A leucine at the very end of the target chain offers a binder an unusual combination: a hydrophobic side chain right beside the terminal carboxylate. It belongs to a DUF6985 domain-containing protein from Massilia, which is paired here with a helical minibinder of 64 residues. Every structure and every shift in binding below is predicted by computation, and none is confirmed by measurement.

Target sequence: MTTLTDNIIGELSFNHTWSRPYQICFFDELMDVRLSLAGDETGFIQENQRSAYAHFNANLDFHLKTAEAAIFKYYLSVCYEYRERFGSEFADRMAPIITQEKELKILIKPTTVLIQESFDSDERIVGLLYDCSWDTSLGLAVKFINENIDEVGPQDIIL

Starting binder: MSPREVVEEFIERYGPYEDMYDVISRMVDYFKASGYEEIARYLKRIANSDLNPEKILERYIERL

The two are predicted to dock like this:
Amino acid sequence: MTTLTDNIIGELSFNHTWSRPYQICFFDELMDVRLSLAGDETGFIQENQRSAYAHFNANLDFHLKTAEAAIFKYYLSVCYEYRERFGSEFADRMAPIITQEKELKILIKPTTVLIQESFDSDERIVGLLYDCSWDTSLGLAVKFINENIDEVGPQDIIL
Amino acid sequence: MSPREVVEEFIERYGPYEDMYDVISRMVDYFKASGYEEIARYLKRIANSDLNPEKILERYIERL
């Protein structure tokens, strides 16, 4: 297993990305997730990725709570469309109608904090990745650009 | 051959024998050599991100 030690991000191992264990707070529960830096095995970590990690990690709980609110708003906006696709037999299980943010806790599960590469700008790009009940194929992501939420949607939005 | 057909050909030819990350790397090389820089960059992001490459690639093919 290839390893790399970064003075800012810590000790990383390579498995399709550079990653290490990480912890976040998710609806008042401490969760084990993966901190992942996009890139290849050459071990080149971009300075904007170090900066993205540092800025995001410094206000981690704030960003996570902001994401939970954004996910709730997103889900309300797409819920009926997903329910229509599932049909009456499965809609209540896969895409239930909810009225409170906390009800998301049983519908989504955080898996990854992804620090994305930026090639043409100094942008700091972070993705919060989740498994979710209403899209088991593409999951869910919250994309941050410079510590502000840019988009919530399926995980390919982070690309 | 269209970009979509190229991607599908790489998956069919190499997919049974190689890790999907390696198959995508082959596509990146092809599209760079063919002048499709935006496609090559996007494919590289798929391979170098902690996402499910098979499901993401399937969705991307529909957009090509």

The binder's Tyr42, Arg45 and Leu51 all rest against that leucine, Leu159. Most of the interface comes from the binder's third and fourth helices and the loop between them. Each candidate is made from, and compared with, the best design so far, called the reference.

## Candidate 1: Asp50Val and Ile56Val

In the binder's loop, Asp50 lies against the target's Thr17 and Ser36 and forms a salt bridge with its Arg34. Ile56, in helix 4, leans on target Asp156. The variant is predicted to bind about as strongly as the reference, which stays in place.

Val50 keeps only the Thr17 contact, Val56 just grazes the target, and binder Ser49 loses its hydrogen bond to target Gln116. Neither that bond nor the salt bridge appears essential.

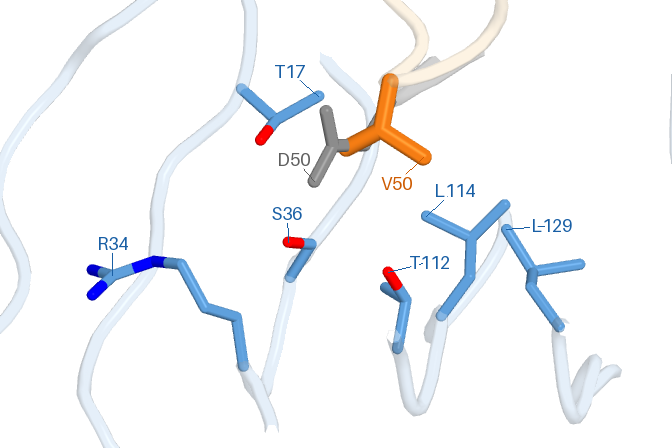
Asp50Val, with the old side chain in gray, the new one in orange, and target residues including Thr17, Arg34 and Ser36 in blue. Dashes in these pictures mark polar contacts in a single prediction; the description keeps to bonds found in a majority of the models.

## Candidate 2: Ala47Lys

The binder is changed by Ala47Lys in helix 3, where the alanine only brushes target His16. What follows is a large predicted enhancement of binding, and this candidate becomes the reference.

Lys47 makes only glancing contact with the target's His16 and Asp40, too little to explain so large a gain. One possibility is longer-range attraction between the lysine's positive charge and the target's acidic Asp40 and Glu41.

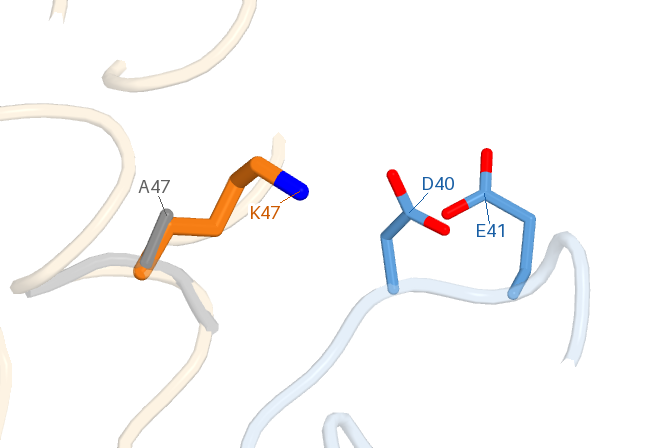
Ala47Lys, with the target's Asp40 and Glu41.

## Candidate 3: Asn48Phe and Asp50Tyr

Asn48, at the end of binder helix 3, nestles against the target's Gly39 and Asp40, and its backbone hydrogen-bonds to that of Gly39. Binder Asp50 engages the target's Thr17, Arg34 and Ser36, the last with a hydrogen bond. The computed binding outlook is strongly negative, and the pair is dropped.

The binder shifts on the target. Phe48 finds no lasting contact, and Tyr50 lies against target His16 and hydrogen-bonds to it. Binder Tyr21 loses its own contact with His16, while Arg45 and Ser49 let go of target Gln116. The aromatic rings may be too bulky for the original fit, though their effects cannot be separated.

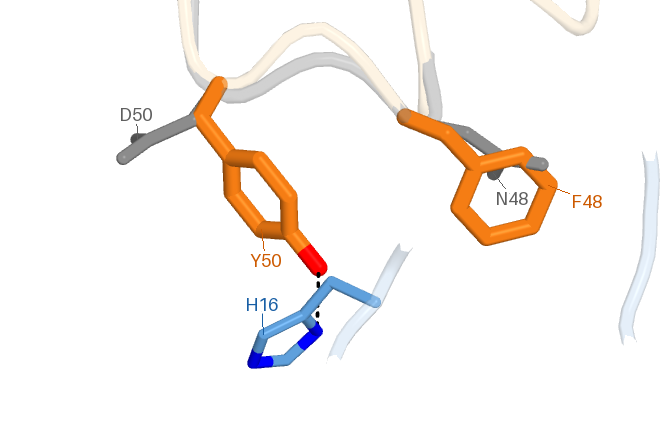
Asn48Phe and Asp50Tyr near target His16, with the old binder laid onto the new pose.

## Candidate 4: Asn48Gln and Leu51Val

Binder Asn48, the partner of target Gly39, grows by one carbon. Loop residue Leu51, which sits among the target's Leu129, Gln155, Ile158 and Leu159, shrinks by one. As a result, a great deal of predicted affinity is lost, and neither change is kept.

Gln48 moves to the target's Thr17 and Ala38, without the backbone hydrogen bond, and Val51 reaches only Gln155. The binder's Ser49 and Asp50 also lose contacts, although its Lys44 gains a salt bridge to target Asp40. A disturbed fit at Gly39, the loss of hydrophobic contact, or both could be responsible.

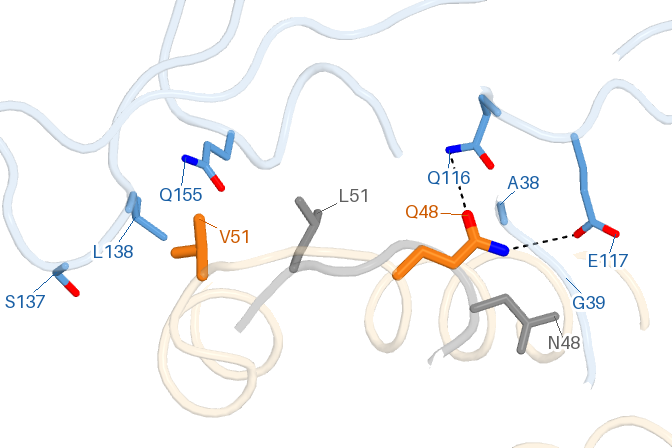
Asn48Gln and Leu51Val, with target residues including Ala38, Gly39, Gln116 and Gln155.

## Candidate 5: Arg59Asn

Arg59, in binder helix 4, touches target Leu138 and forms a salt bridge with target Asp156. With asparagine there, the variant is expected to bind about as well as the reference and does not replace it.

Asn59 still touches Leu138 and now hydrogen-bonds to Asp156. A neutral polar partner seems to serve this carboxylate as well as a charged one.

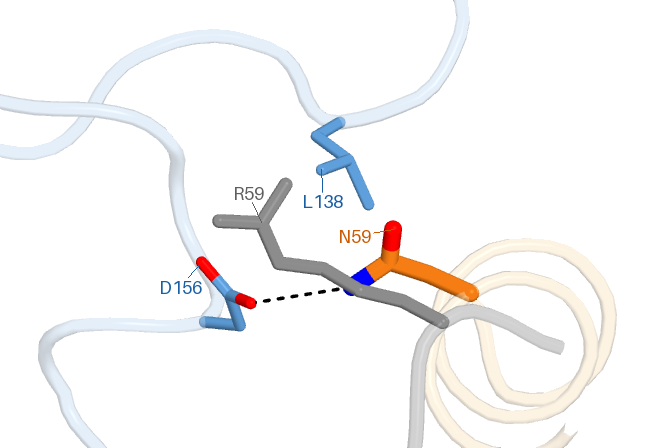
Arg59Asn, with the target's Leu138 and Asp156.

## Candidate 6: Arg13Glu and Pro16Glu

The binder receives glutamates in place of Arg13 in helix 1 and Pro16 in the following loop, neither of which has a lasting contact with the target. No net effect on binding is predicted, so the reference stands. Both glutamates stay clear of the interface, where their charge presumably goes largely unfelt.

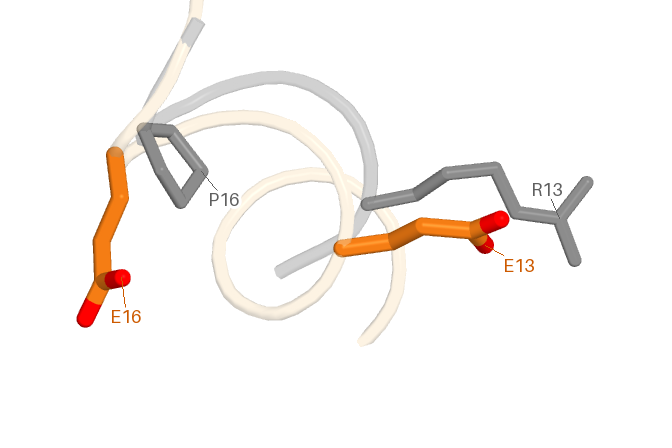
Arg13Glu and Pro16Glu, with no target residue close enough to draw.

## Candidate 7: Leu51Ile

Binder Leu51, set against the target's Leu129, Gln155, Ile158 and Leu159, is exchanged for its isomer. The modelled outlook is neutral, and leucine stays.

Ile51 keeps Leu129 and Gln155 but trades the other two for target Leu114. Elsewhere, binder Asp50 moves from the target's Thr17 and Ser36 to its His16, binder Arg41 pairs with target Asp120, and binder Asn48 hydrogen-bonds to target Glu117. A hydrophobic side chain of the same size apparently finds a comparable fit.

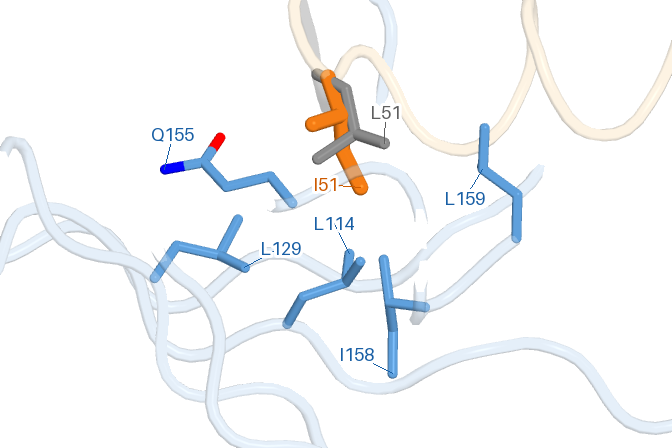
Leu51Ile, with the target's Leu114, Leu129, Gln155, Ile158 and Leu159.

## Candidate 8: Arg26Tyr

Arg26, in binder helix 2, has no regular partner on the target. As a result of Arg26Tyr, predicted affinity is neither gained nor lost, and the change is set aside. The ring finds no partner either, which probably explains the indifference.

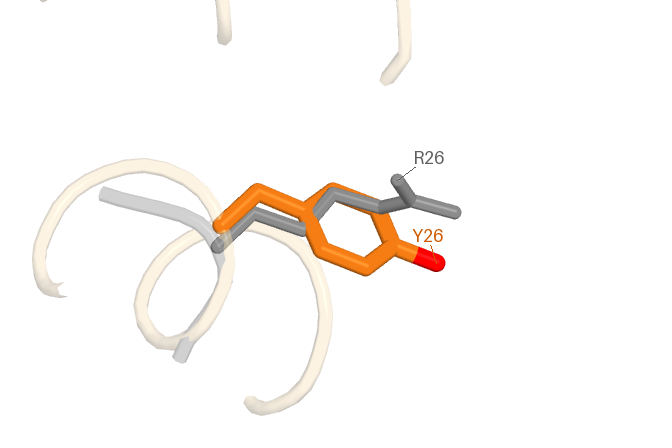
Arg26Tyr, with no target residue near enough to show.

## Candidate 9: Ile56Asn

Binder Ile56, which rests on target Asp156, gives way to a polar side chain. Modelled binding is about as strong as that of the reference, which is retained.

Asn56 touches target Leu159 instead. Binder Asn48 picks up target Glu117, while binder Asp50 gains target His16 but loses its Thr17 contact and its bonds to Arg34 and Ser36. Together with the earlier valine, this suggests that isoleucine contributes little here.

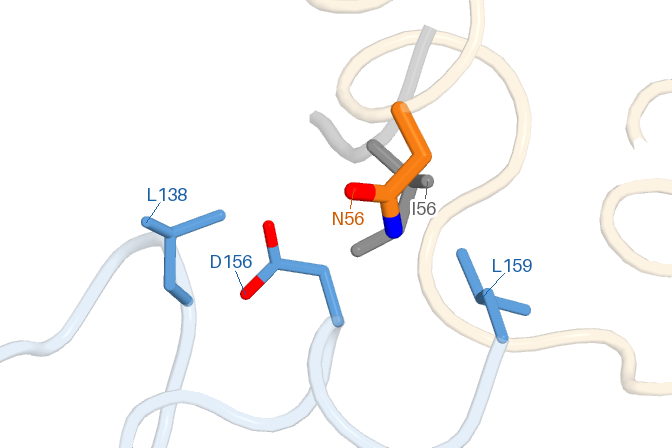
Ile56Asn, with the target's Leu138, Asp156 and Leu159.

## Candidate 10: Met27Leu and Ile56Met

The binder is changed at Met27, a helix 2 residue outside the interface, and at Ile56, the neighbor of target Asp156. What follows is a predicted improvement in binding, and both changes join Lys47 in the new reference.

Leu27 remains out of contact, whereas Met56 spreads across the target's Leu138, Gln155, Asp156 and Leu159. Binder Ile46 now meets Leu159 too, and binder Lys44 forms a salt bridge with target Asp40. Long, flexible methionine plausibly fills space that isoleucine, valine and asparagine cannot span. Neither change is tried alone, however, so Leu27 may contribute through the binder's fold.

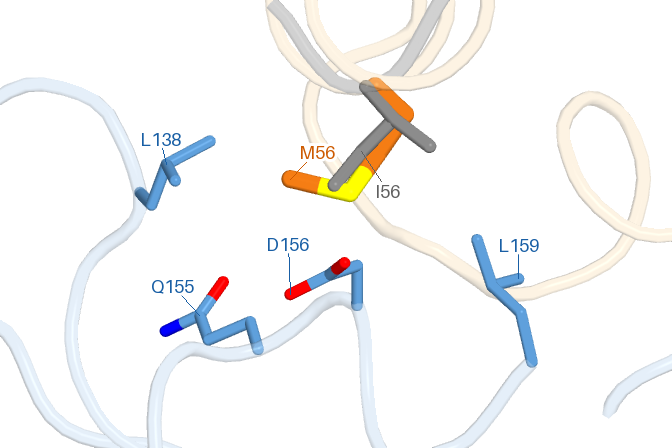
Ile56Met, with the target's Leu138, Gln155, Asp156 and Leu159.

## Candidate 11: Glu8Ile and Glu58Leu

Two binder glutamates with no settled target contact, Glu8 in helix 1 and Glu58 in helix 4, become hydrophobic. The predicted outlook is neutral, and the reference holds. Neither new side chain engages the target, so there is probably no extra surface to bury on binding.

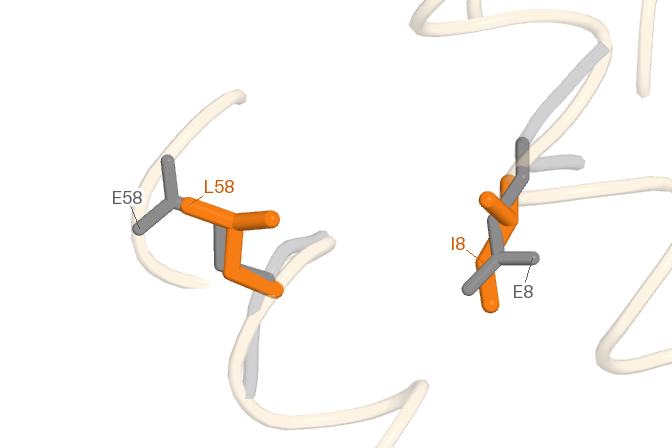
Glu8Ile and Glu58Leu, with no target residue in drawing range.

## Candidate 12: Tyr17Asp and Asp29Ser

The binder's Tyr17, in a loop, and Asp29, in helix 2, both lie off the interface. Replacing them neither adds nor removes appreciable computed affinity, and the pair is left behind. Asp17 and Ser29 are just as unengaged.

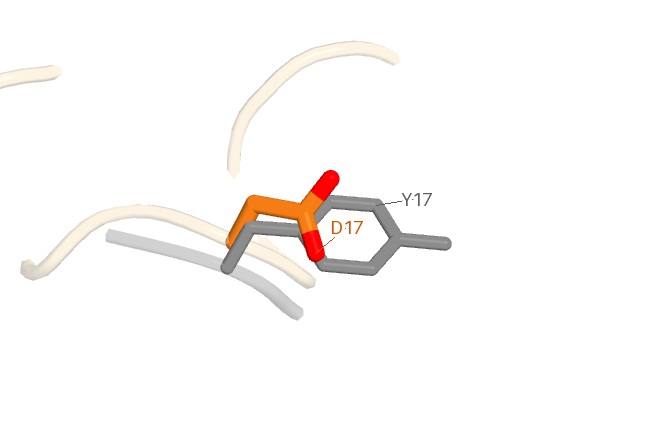
Tyr17Asp, with no target residue close enough to appear.

## Candidate 13: Arg4Lys and Arg13Lys

Two arginines in binder helix 1, neither in sustained contact with the target, become lysines. The variant is predicted to bind much like the reference and is not adopted. The lysines preserve the charge and add no contacts, so the target likely meets the same surface.

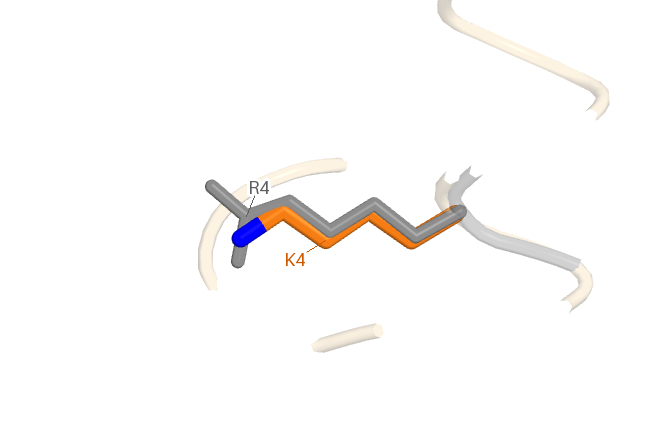
Arg4Lys, with no target residue near enough to draw.

## Candidate 14: Arg63Lys

The binder is changed near the end of helix 4, where Arg63 only skims target Asp156. There is no net effect on predicted binding, and arginine remains.

Lys63 does form a salt bridge with Asp156. It may add little because binder Arg59 already pairs with that carboxylate, and because charged groups must shed water to meet.

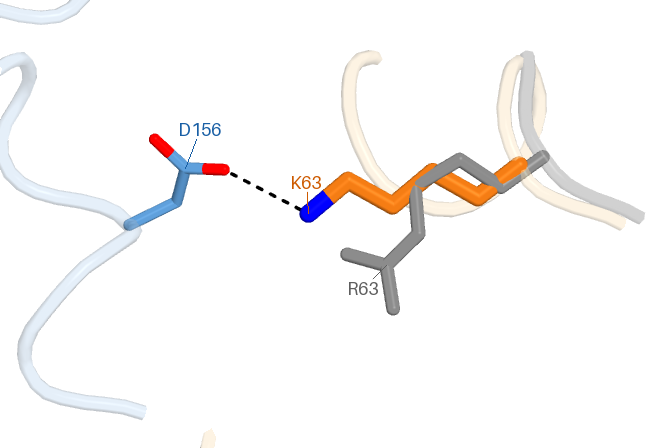
Arg63Lys, with target Asp156.

## Candidate 15: Ser34Lys

Ser34, in binder helix 2, has no hold on the target. The computed outlook for Ser34Lys is neutral, leaving the reference as it is. Lys34 finds no partner, which suggests that the benefit of Lys47 depends on its location more than on the binder's overall charge.

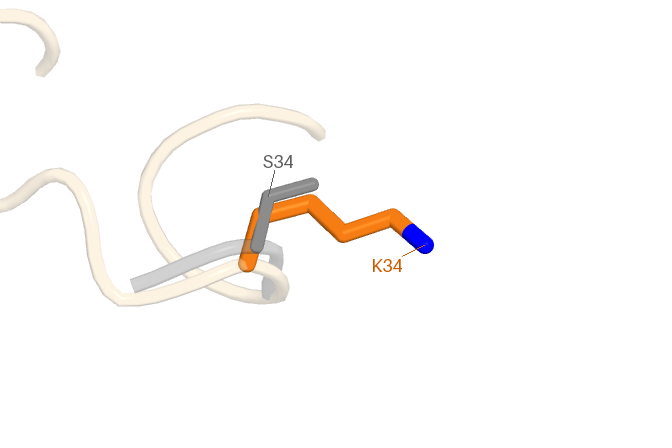
Ser34Lys, with no target residue close enough to show.

## Candidate 16: Ser2Thr and Asp29Ser

Ser2, at the start of the binder chain, and Asp29, in helix 2, are both outside the contact surface. With these changes, expected affinity is neither gained nor lost, and they are not carried forward. Thr2 and Ser29 form no lasting target contacts either.

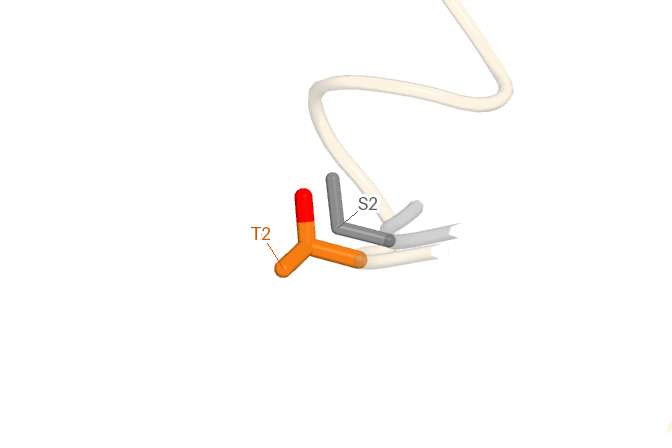
Ser2Thr, with no target residue within drawing distance.

## Candidate 17: Glu8Ile and Asp19Ser

The binder gives up two negative charges, Glu8 in helix 1 and Asp19 in a loop, neither of which engages the target. Predicted binding roughly matches that of the reference, which is kept. The replacements also stay off the interface, again suggesting that overall charge matters little.

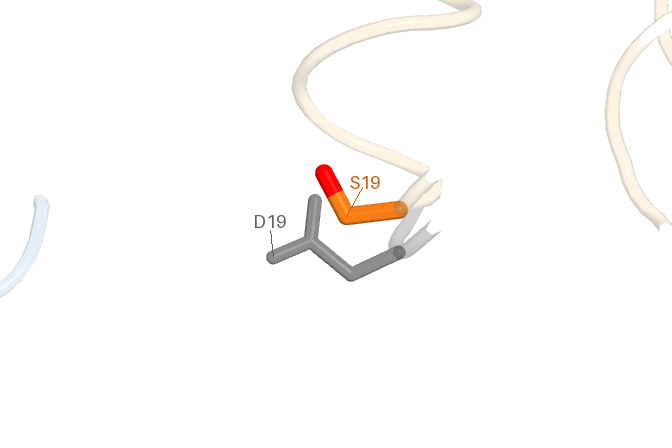
Asp19Ser, with no target residue near enough to appear.

## The resulting design

The best design overall is candidate 10, which carries Met27Leu, Ala47Lys and Ile56Met. It is predicted to bind far better than the starting binder, and its interface is modelled with confidence.

Final binder: MSPREVVEEFIERYGPYEDMYDVISRLVDYFKASGYEEIARYLKRIKNSDLNPEKMLERYIERL

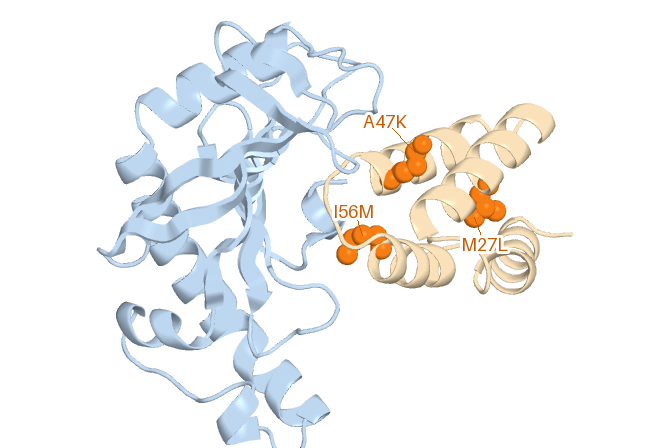
The whole final complex, with the target in pale blue, the binder in pale orange, and the side chains changed by Met27Leu, Ala47Lys and Ile56Met as orange spheres.

## What this target wants

The predictions favor a binder that surrounds the hydrophobic end of the target chain. The binder's Tyr42, Arg45, Ile46, Leu51 and Met56 all meet target Leu159, although the first three are never varied. Binder position 51 does about equally well with leucine or isoleucine. At position 56, the favored design has a long, flexible methionine that also reaches target Leu138, with the caveat that it arrives together with Leu27.

Beside the target's Gly39 and Asp40, the predictions favor lysine at binder position 47, the only large gain traced to a single change, and keeping Asn48 with its backbone hydrogen bond. Both large predicted losses replace that asparagine, once alongside a bulky Tyr50 and once alongside a smaller Val51. Those combinations are the ones to avoid, even though the blame cannot be divided.

Individual salt bridges look more negotiable: binder position 50 tolerates valine, position 59 tolerates asparagine, and an extra bridge from position 63 brings no predicted gain. Changes made only away from the interface leave predicted binding about where it is, so the place to concentrate is the stretch from helix 3 through the loop into helix 4.